The target is the thiamine biosynthesis protein ThiS, from Bacillota.

Target sequence: MEIKVNSKSQSIPDDYTVSMLLYHMNYPKSSAVFINGRQILFREYDNYKLNEKDTVKIIRMLGGG

Starting antibody Fv, numbered sequentially along each chain: VH: EVQLVQSGAEVKKPGESLKISCKGSGYISKKLFIGWVRQMPGKGLEWMGIILLRYPVPRYSPSFQGQVTISADKSITTAYLQWSSLKASDTAMYYCARSEDWFADGIEYWGQGTLVTVSS VL: DIVMTQTPLSSPVTLGQPASISCRSSQSLKIGNLGDVLSWLQQRPGQPPRLLIYKASSRASGVPDRFSGSGAGTDFTLKISRVEAEDVGVYYCMQNLQPPETFGGGTKVEIK

Backbone model:
């Protein structure tokens, strides 16, 4: 499937979850993820499936836990 | 029951190639990650890298980037650790470890280890 | 890289007495309100590592309740309330919050 990650087009497998995308893009598990403007909750990452043409924002969380 | 079975011990000479394996059994999910850990004789544990088995894109710790190749064959649920040219300093025990719930899981399953001895 | 610092390096203990192992991370291991991504591993002599504790304080399946984990943020502790002969080995803390995954240097628990 084709998605946008931080304004850049990415081709990923059709059954990727948010956690697989973070792994694929080498982001920390603590990264915040927004899909189509909605923040995805951390507990959803392992089971939240991406969809064709999703717009994804990943924000690396720094310091402070 | 989940098990990780590694290939047998190896005795090699410097400059030789080597590929060792870690075969998983039990339910195979799309979230299956296999990591590799080195333990040099009398030393602690060192994380080498990890691979998602279903879509095998490896990720390496910086000190191992370019030193080894991590790969997988999802059709037989197997991850591999490979050297193109072994050095005496590669003498170590190598463990594979498995996580299916990458986010919340604590690396619950470990292989038995593969002892690699490299000597001239 | 997140540096994991363990103390002590060696912990000789009389059978039946407690042991306490410290792990300090160079950065917070917290994920929001979900807890801390910190694991404790046990390696008995001649054996592969075994998961004892995950998420700082959760015992893995089959781990006796004499093992407990505590701490948050950057400071974590593994306690063994009554050391048994089978607890001899090396204990490691580990973070897998961010790449590269890293281990502490290990703490050897032995019977004196």
């Amino acid at each position: 499937m084709e998605i946008k990650v931080n304004s850049k087009s990415q081709s990923i497998p059709d059954d990727y979850t948010v956690s697989m995308l973070l792994y694929h893009m080498n982001y920390p598990k603590s990264s915040a993820v927004f899909i189509n403007g909605r923040q995805i909750l951390f507990r959803e990452y392992d089971n939240y499936k991406l969809n064709e043409k999703d717009t994804v924002k990943i924000i690396r969380m720094l310091g402070g836990g | 029951e989940v098990q990780l079975v590694q290939s047998g011990a190896e005795v090699k000479k410097p400059g030789e190639s080597l590929k060792i394996s870690c075969k998983g059994s039990g339910y195979i999910s799309k979230k299956l990650f296999i990591g590799w850990v080195r333990q040099m004789p009398g030393k602690g544990l060192e994380w080498m890298g990890i691979i998602l088995l279903r879509y095998p894109v490896p990720r390496y710790s910086p000190s191992f980037q370019g030193q080894v190749t991590i790969s997988a064959d999802k059709s037989i649920t197997t991850a591999y650790l490979q050297w193109s040219s072994l050095k005496a300093s590669d003498t170590a025990m190598y463990y594979c470890a498995r996580s299916e719930d990458w986010f919340a899981d604590g690396i619950e399953y470990w292989g038995q280890g593969t002892l690699v001895t490299v000597s001239s | 890289d997140i540096v994991m610092t363990q103390t002590p390096l060696s912990s000789p203990v009389t059978l039946g007495q407690p042991a306490s192992i410290s792990c300090r991370s160079s950065q917070s291991l917290k994920i929001g309100n979900l807890g801390d991504v910190l694991s404790w591993l046990q390696q008995r002599p001649g054996q592969p590592p075994r998961l004892l504790i995950y998420k700082a304080s959760s015992r893995a399946s089959g781990v006796p309740d004499r093992f407990s984990g505590s701490g948050a943020g950057t400071d974590f502790t593994l306690k063994i309330s009554r050391v048994e002969a089978e607890d001899v080995g090396v204990y490691y803390c580990m973070q897998n919050l961010q790449p590269p995954e890293t281990f502490g240097g290990g703490t050897k628990v032995e019977i004196k």

All structures and binding effects here are computed estimates that still need experimental confirmation.

## Step 1: Both chains at once

Q: Heavy-chain Y55 touches target P13, D15 and Y16, and heavy-chain D101 sits near like-charged target D46. Light-chain L34 and L97 meet target F42 and K29, respectively. Is predicted binding preserved with heavy-chain Y55F and D101S plus light-chain L34D and L97F?

A: Yes, essentially preserved, so the starting design remains the parent. The serine hydrogen-bonds to target D46 and the new aspartate pairs with target R43, but the tyrosine's hydrogen bond to target D15 disappears. Gains and losses may cancel.

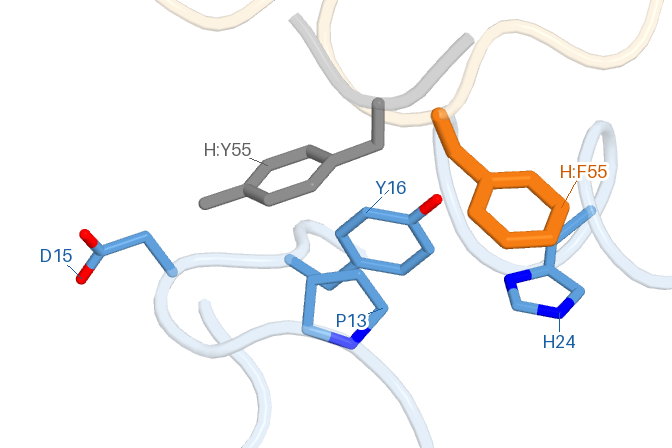
Heavy-chain Y55F, old side chain gray and new orange, with target P13, D15, Y16 and H24 in blue. Here and below, any dashes link polar atoms that lie close in one sampled model; some don't hold up in repeat predictions, and the text doesn't count them.

## Step 2: Ring to branch

Q: Heavy-chain F103 rests against target K29, F42 and Y45, while light-chain K30 has no lasting contact. Is heavy-chain F103I with light-chain K30L a predicted upgrade?

A: No, it's a sideways move, and the parent stays. The isoleucine trades target F42 for D46, apparently an even exchange.

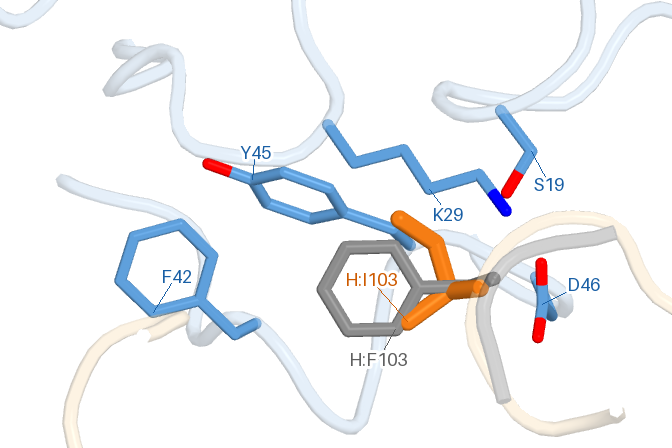
Heavy-chain F103I with target K29, F42, Y45 and D46.

## Step 3: Around target K29

Q: Heavy-chain W102 touches target S19, L22, Y23 and K29, and light-chain N96 hydrogen-bonds to that lysine. True or false: heavy-chain W102Y with light-chain N96D is predicted to bind about as well as the parent?

A: True, so neither is kept. The aspartate adds a salt bridge to target K29, perhaps offsetting the smaller ring's loss of target L22.

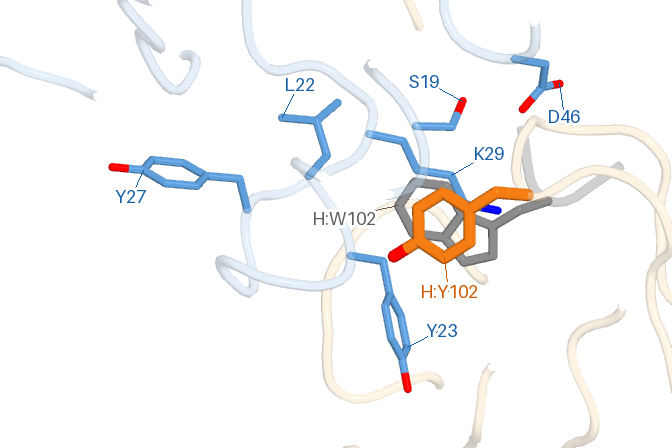
Heavy-chain W102Y with target S19, L22, Y23 and K29.

## Step 4: Arginine to alanine

Q: Heavy-chain R54 forms a salt bridge with target D15, and heavy-chain F103 meets target K29, F42 and Y45. Does predicted binding hold with heavy-chain R54A and F103I?

A: Yes, it's essentially unchanged, and the parent stands. The alanine loses the bridge, but heavy-chain K30 takes it over, which may compensate.

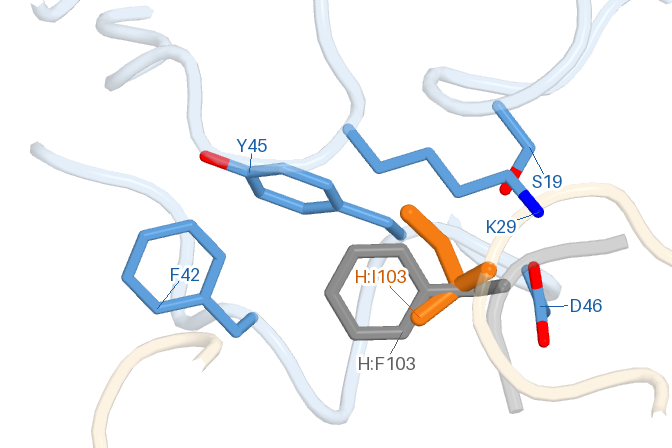
Heavy-chain F103I beside target S19, K29, F42, Y45 and D46.

## Step 5: Near target D46

Q: Heavy-chain D101 faces target D46, heavy-chain F103 lies against target K29, F42 and Y45, and heavy-chain I28 has no steady partner. Light-chain G32 grazes target F42. Are heavy-chain I28T, D101L and F103I plus light-chain G32P a predicted upgrade?

A: Yes, and all four enter the parent. The leucine and isoleucine contact target D46, and the proline settles against target F42. Relief of charge repulsion and added packing plausibly help, though no swap is isolated.

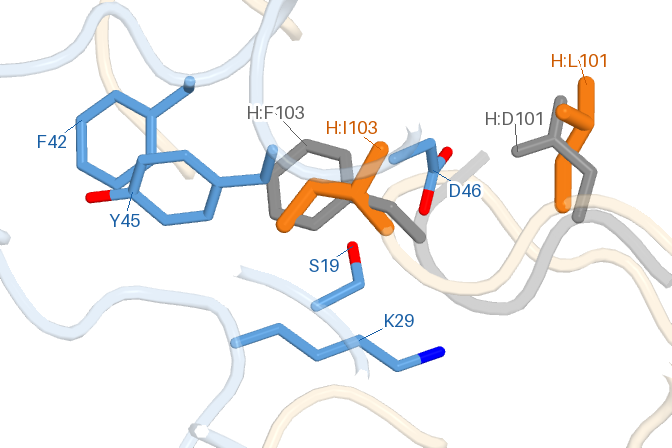
Heavy-chain F103I and D101L with target K29, F42, Y45 and D46.

## Step 6: Across the heavy-chain loops

Q: Heavy-chain F33 touches target Y23, heavy-chain L52 touches target M20 and Y23, and heavy-chain I103 meets target K29, Y45 and D46. True or false: heavy-chain F33N, L52W and I103P leave predicted binding about equal?

A: False; it's far worse, and the parent stays. The tryptophan adds target Y16, but the asparagine loses target Y23 and the proline only brushes target K29. Lost packing and a proline-constrained loop are plausible causes.

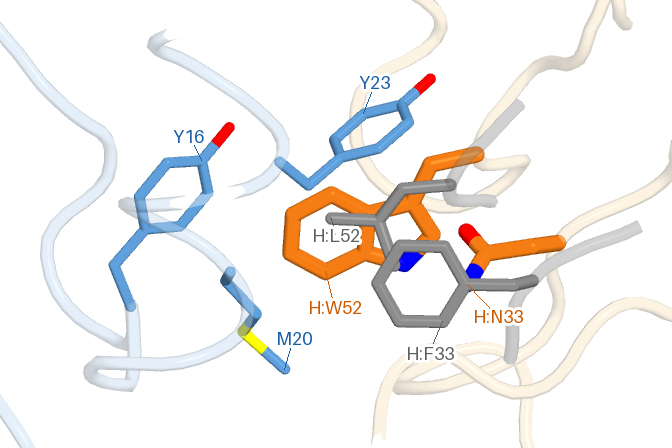
Heavy-chain L52W and F33N with target Y16, M20 and Y23.

## Step 7: Around target N26

Q: Heavy-chain R59 lies along target Y23 and N26, and light-chain P99 also touches the latter. Is predicted binding preserved with heavy-chain R59I and light-chain P99L?

A: No, it's reduced, so both are dropped. The isoleucine keeps both partners, but the leucine hardly reaches target N26 and heavy-chain I50 loses its packing against target Y23. The local fit probably loosens.

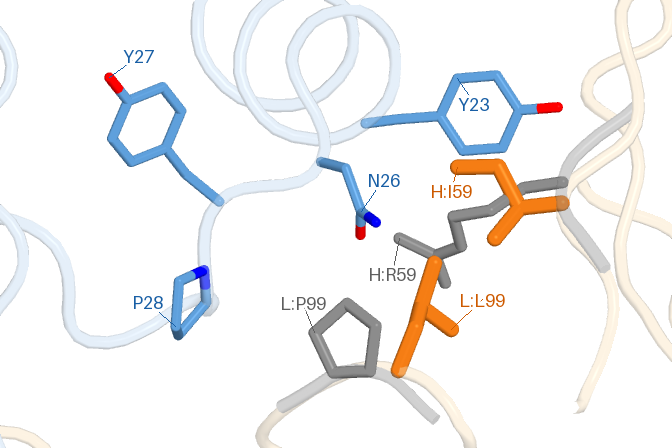
Heavy-chain R59I and light-chain P99L with target Y23, N26, Y27 and P28.

## Step 8: Mostly outside the interface

Q: Consider heavy-chain D105S with light-chain S58T, A60F and N96D. Of the old residues, only light-chain N96 has a steady partner, target K29. Is this a predicted upgrade?

A: No, it's a downgrade, and none is kept. The new aspartate again forms a salt bridge with target K29, so the contacts don't explain the decline.

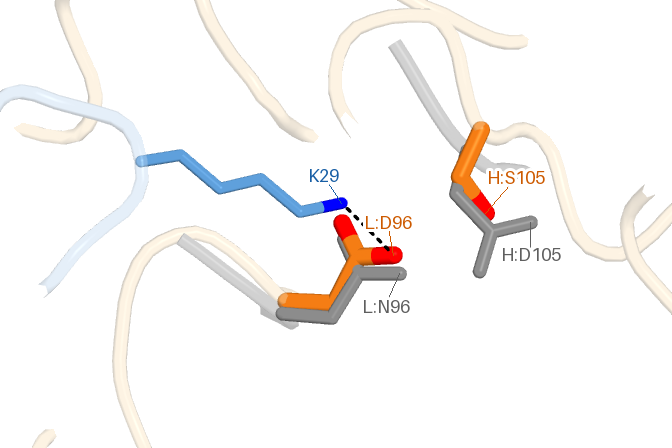
Light-chain N96D and heavy-chain D105S with target K29.

## Step 9: Moving a proline

Q: Heavy-chain L53, P56 and I107 make no lasting target contact. True or false: swapping in L53P, P56S and I107L leaves predicted binding about equal?

A: False; it's better, and all three join the parent. None engages the target, but heavy-chain Y55 and V57 gain packing against target D15 and Y23, respectively. Relocating the proline may reshape their loop, though the swaps can't be separated.

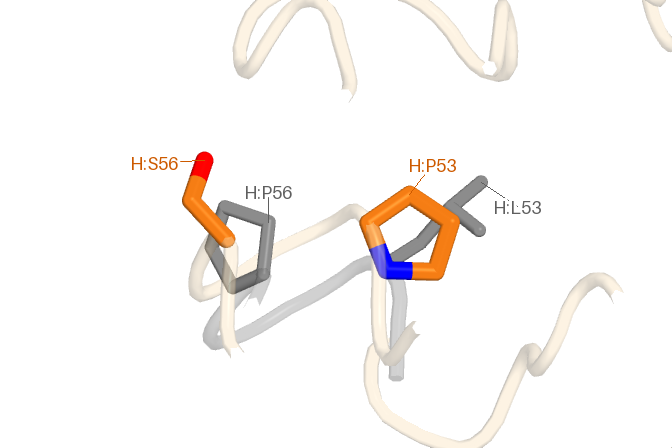
Heavy-chain L53P and P56S, with no target residue close enough to draw.

## Step 10: Two isoleucines

Q: Heavy-chain I50 contacts target Y23, and light-chain I31 touches target K29, S30 and F42. Is predicted binding maintained with heavy-chain I50F and light-chain I31E?

A: No, it's reduced, and the parent stands. The phenylalanine keeps target Y23, but the glutamate loses target K29, and light-chain P32 and L34 lose target F42 and R43, respectively. A charge may disturb this largely nonpolar contact.

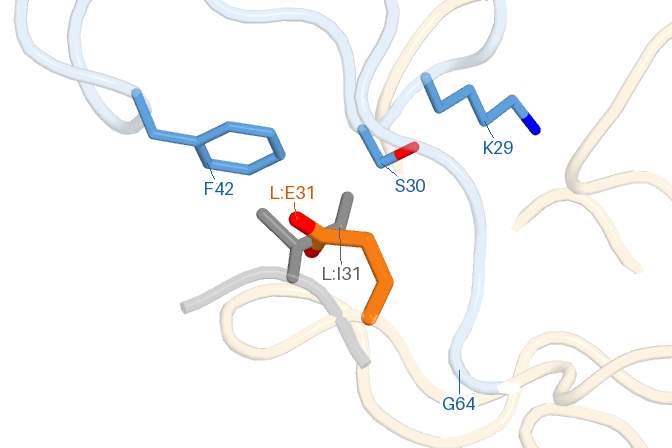
Light-chain I31E with target K29, S30, F42 and G64.

## Step 11: Shorter side chains

Q: Heavy-chain I51 grazes target Y23, and heavy-chain R59 spans target Y23 and N26. Are heavy-chain I51V and R59T a predicted upgrade?

A: No, they're a downgrade and are discarded. The valine has no steady contact, and the threonine keeps only target Y23, probably being too short to span both.

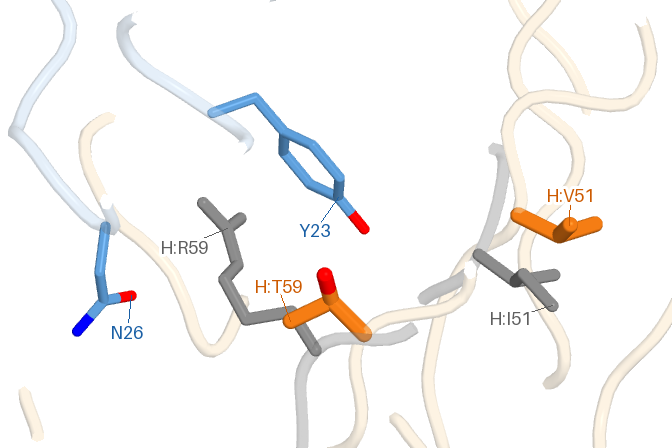
Heavy-chain R59T and I51V with target Y23 and N26.

## Step 12: Target Y23 and K29

Q: Heavy-chain I50 presses against target Y23, and light-chain N96 hydrogen-bonds to target K29. True or false: heavy-chain I50A with light-chain N96D roughly matches the parent's predicted binding?

A: False; it's better and becomes the parent. The alanine retains a backbone hydrogen bond to target Y23, which heavy-chain L101 now touches. Salt bridges link light-chain D96 to target K29 and heavy-chain K31 to target D46. Earlier variants with light-chain N96D bring no gain, so room made by the alanine may matter.

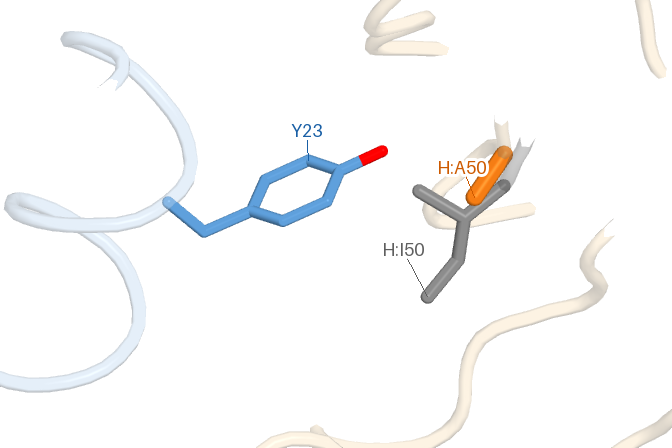
Heavy-chain I50A with target Y23.

## Step 13: Four aliphatic replacements

Q: Heavy-chain Y55 covers target P13, D15, Y16 and M20. Heavy-chain I51 and R59 meet target Y23, the arginine also reaching target N26. Light-chain L34 touches target F42 and R43. Is predicted binding preserved with heavy-chain I51L, Y55V and R59A plus light-chain L34I?

A: No, it's greatly reduced, and the parent stays. The antibody shifts, the valine loses target D15 and M20, the leucine loses target Y23, and the alanine loses target N26. Too many supports probably vanish together.

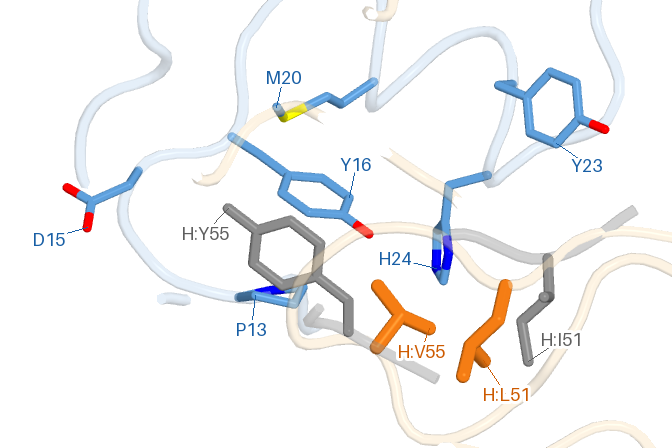
Heavy-chain Y55V and I51L with target P13, D15, Y16, M20 and Y23.

## Step 14: Two leucines

Q: Heavy-chain L52 rests on target Y23, and light-chain L34 on target F42 and R43. Is heavy-chain L52K with light-chain L34I a predicted upgrade?

A: No, it's a large downgrade, and neither is kept. The isoleucine retains both partners, but the lysine leaves target Y23 for M20, and heavy-chain K31 loses its salt bridge. The added charge is a likely culprit, though the isoleucine could contribute.

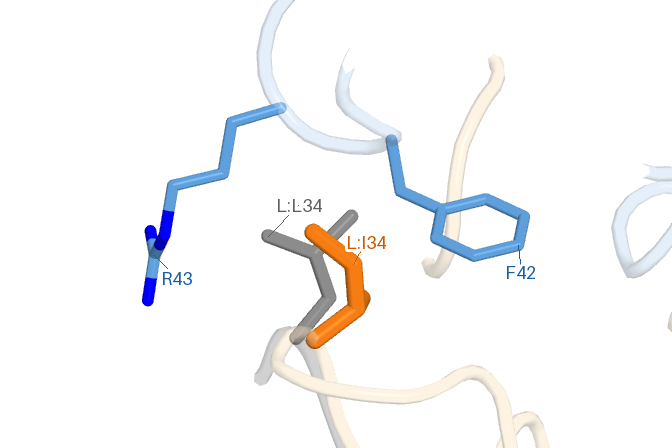
Light-chain L34I with target F42 and R43.

## Step 15: A lysine and a tryptophan

Q: Heavy-chain K30 contacts target D15 and M20, and heavy-chain W102 covers target S19, K29, Y45 and D46. True or false: heavy-chain K30T and W102I leave predicted binding about equal?

A: False; it's worse, so the parent stands. The threonine disengages, the isoleucine's packing covers only target S19 and M20, and heavy-chain K31 loses target D46. The smaller residues probably lack the reach.

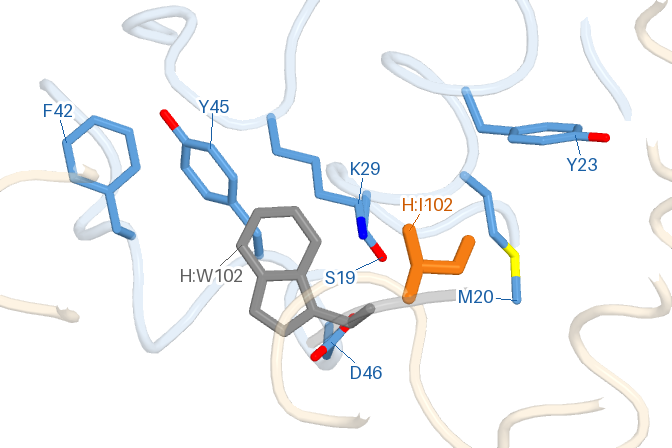
Heavy-chain W102I with target S19, M20, K29, Y45 and D46.

## What the predictions favor

The best design combines steps 5, 9 and 12 and is predicted to bind far better than the start.

Final sequence: VH: EVQLVQSGAEVKKPGESLKISCKGSGYTSKKLFIGWVRQMPGKGLEWMGAILPRYSVPRYSPSFQGQVTISADKSITTAYLQWSSLKASDTAMYYCARSELWIADGLEYWGQGTLVTVSS VL: DIVMTQTPLSSPVTLGQPASISCRSSQSLKIPNLGDVLSWLQQRPGQPPRLLIYKASSRASGVPDRFSGSGAGTDFTLKISRVEAEDVGVYYCMQDLQPPETFGGGTKVEIK

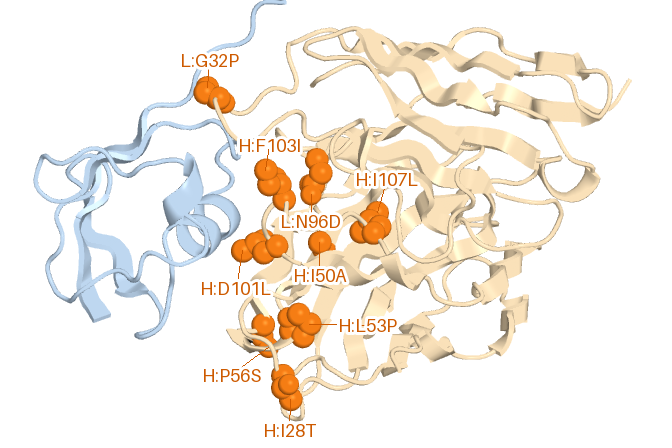
The final complex, target pale blue and binder pale orange, with side chains that differ from the start as orange spheres.

Every step bundles swaps, so single-position preferences are inferences. Around target Y23, the predictions favor a small heavy-chain A50, nonpolar heavy-chain L52, V57 and L101, and a long heavy-chain R59 that also reaches target N26. Aromatic heavy-chain Y55 and W102 provide broad coverage, while nonpolar light-chain I31, P32 and L34 suit target F42. Charges fit where they have partners: light-chain D96 with target K29, and heavy-chain K31 with target D46.

The predictions disfavor variants that shorten heavy-chain R59, replace the heavy-chain rings at 55 or 102 with small aliphatic groups, put bulk or charge at heavy-chain 52, or introduce proline at heavy-chain 103 or an acid at light-chain 31.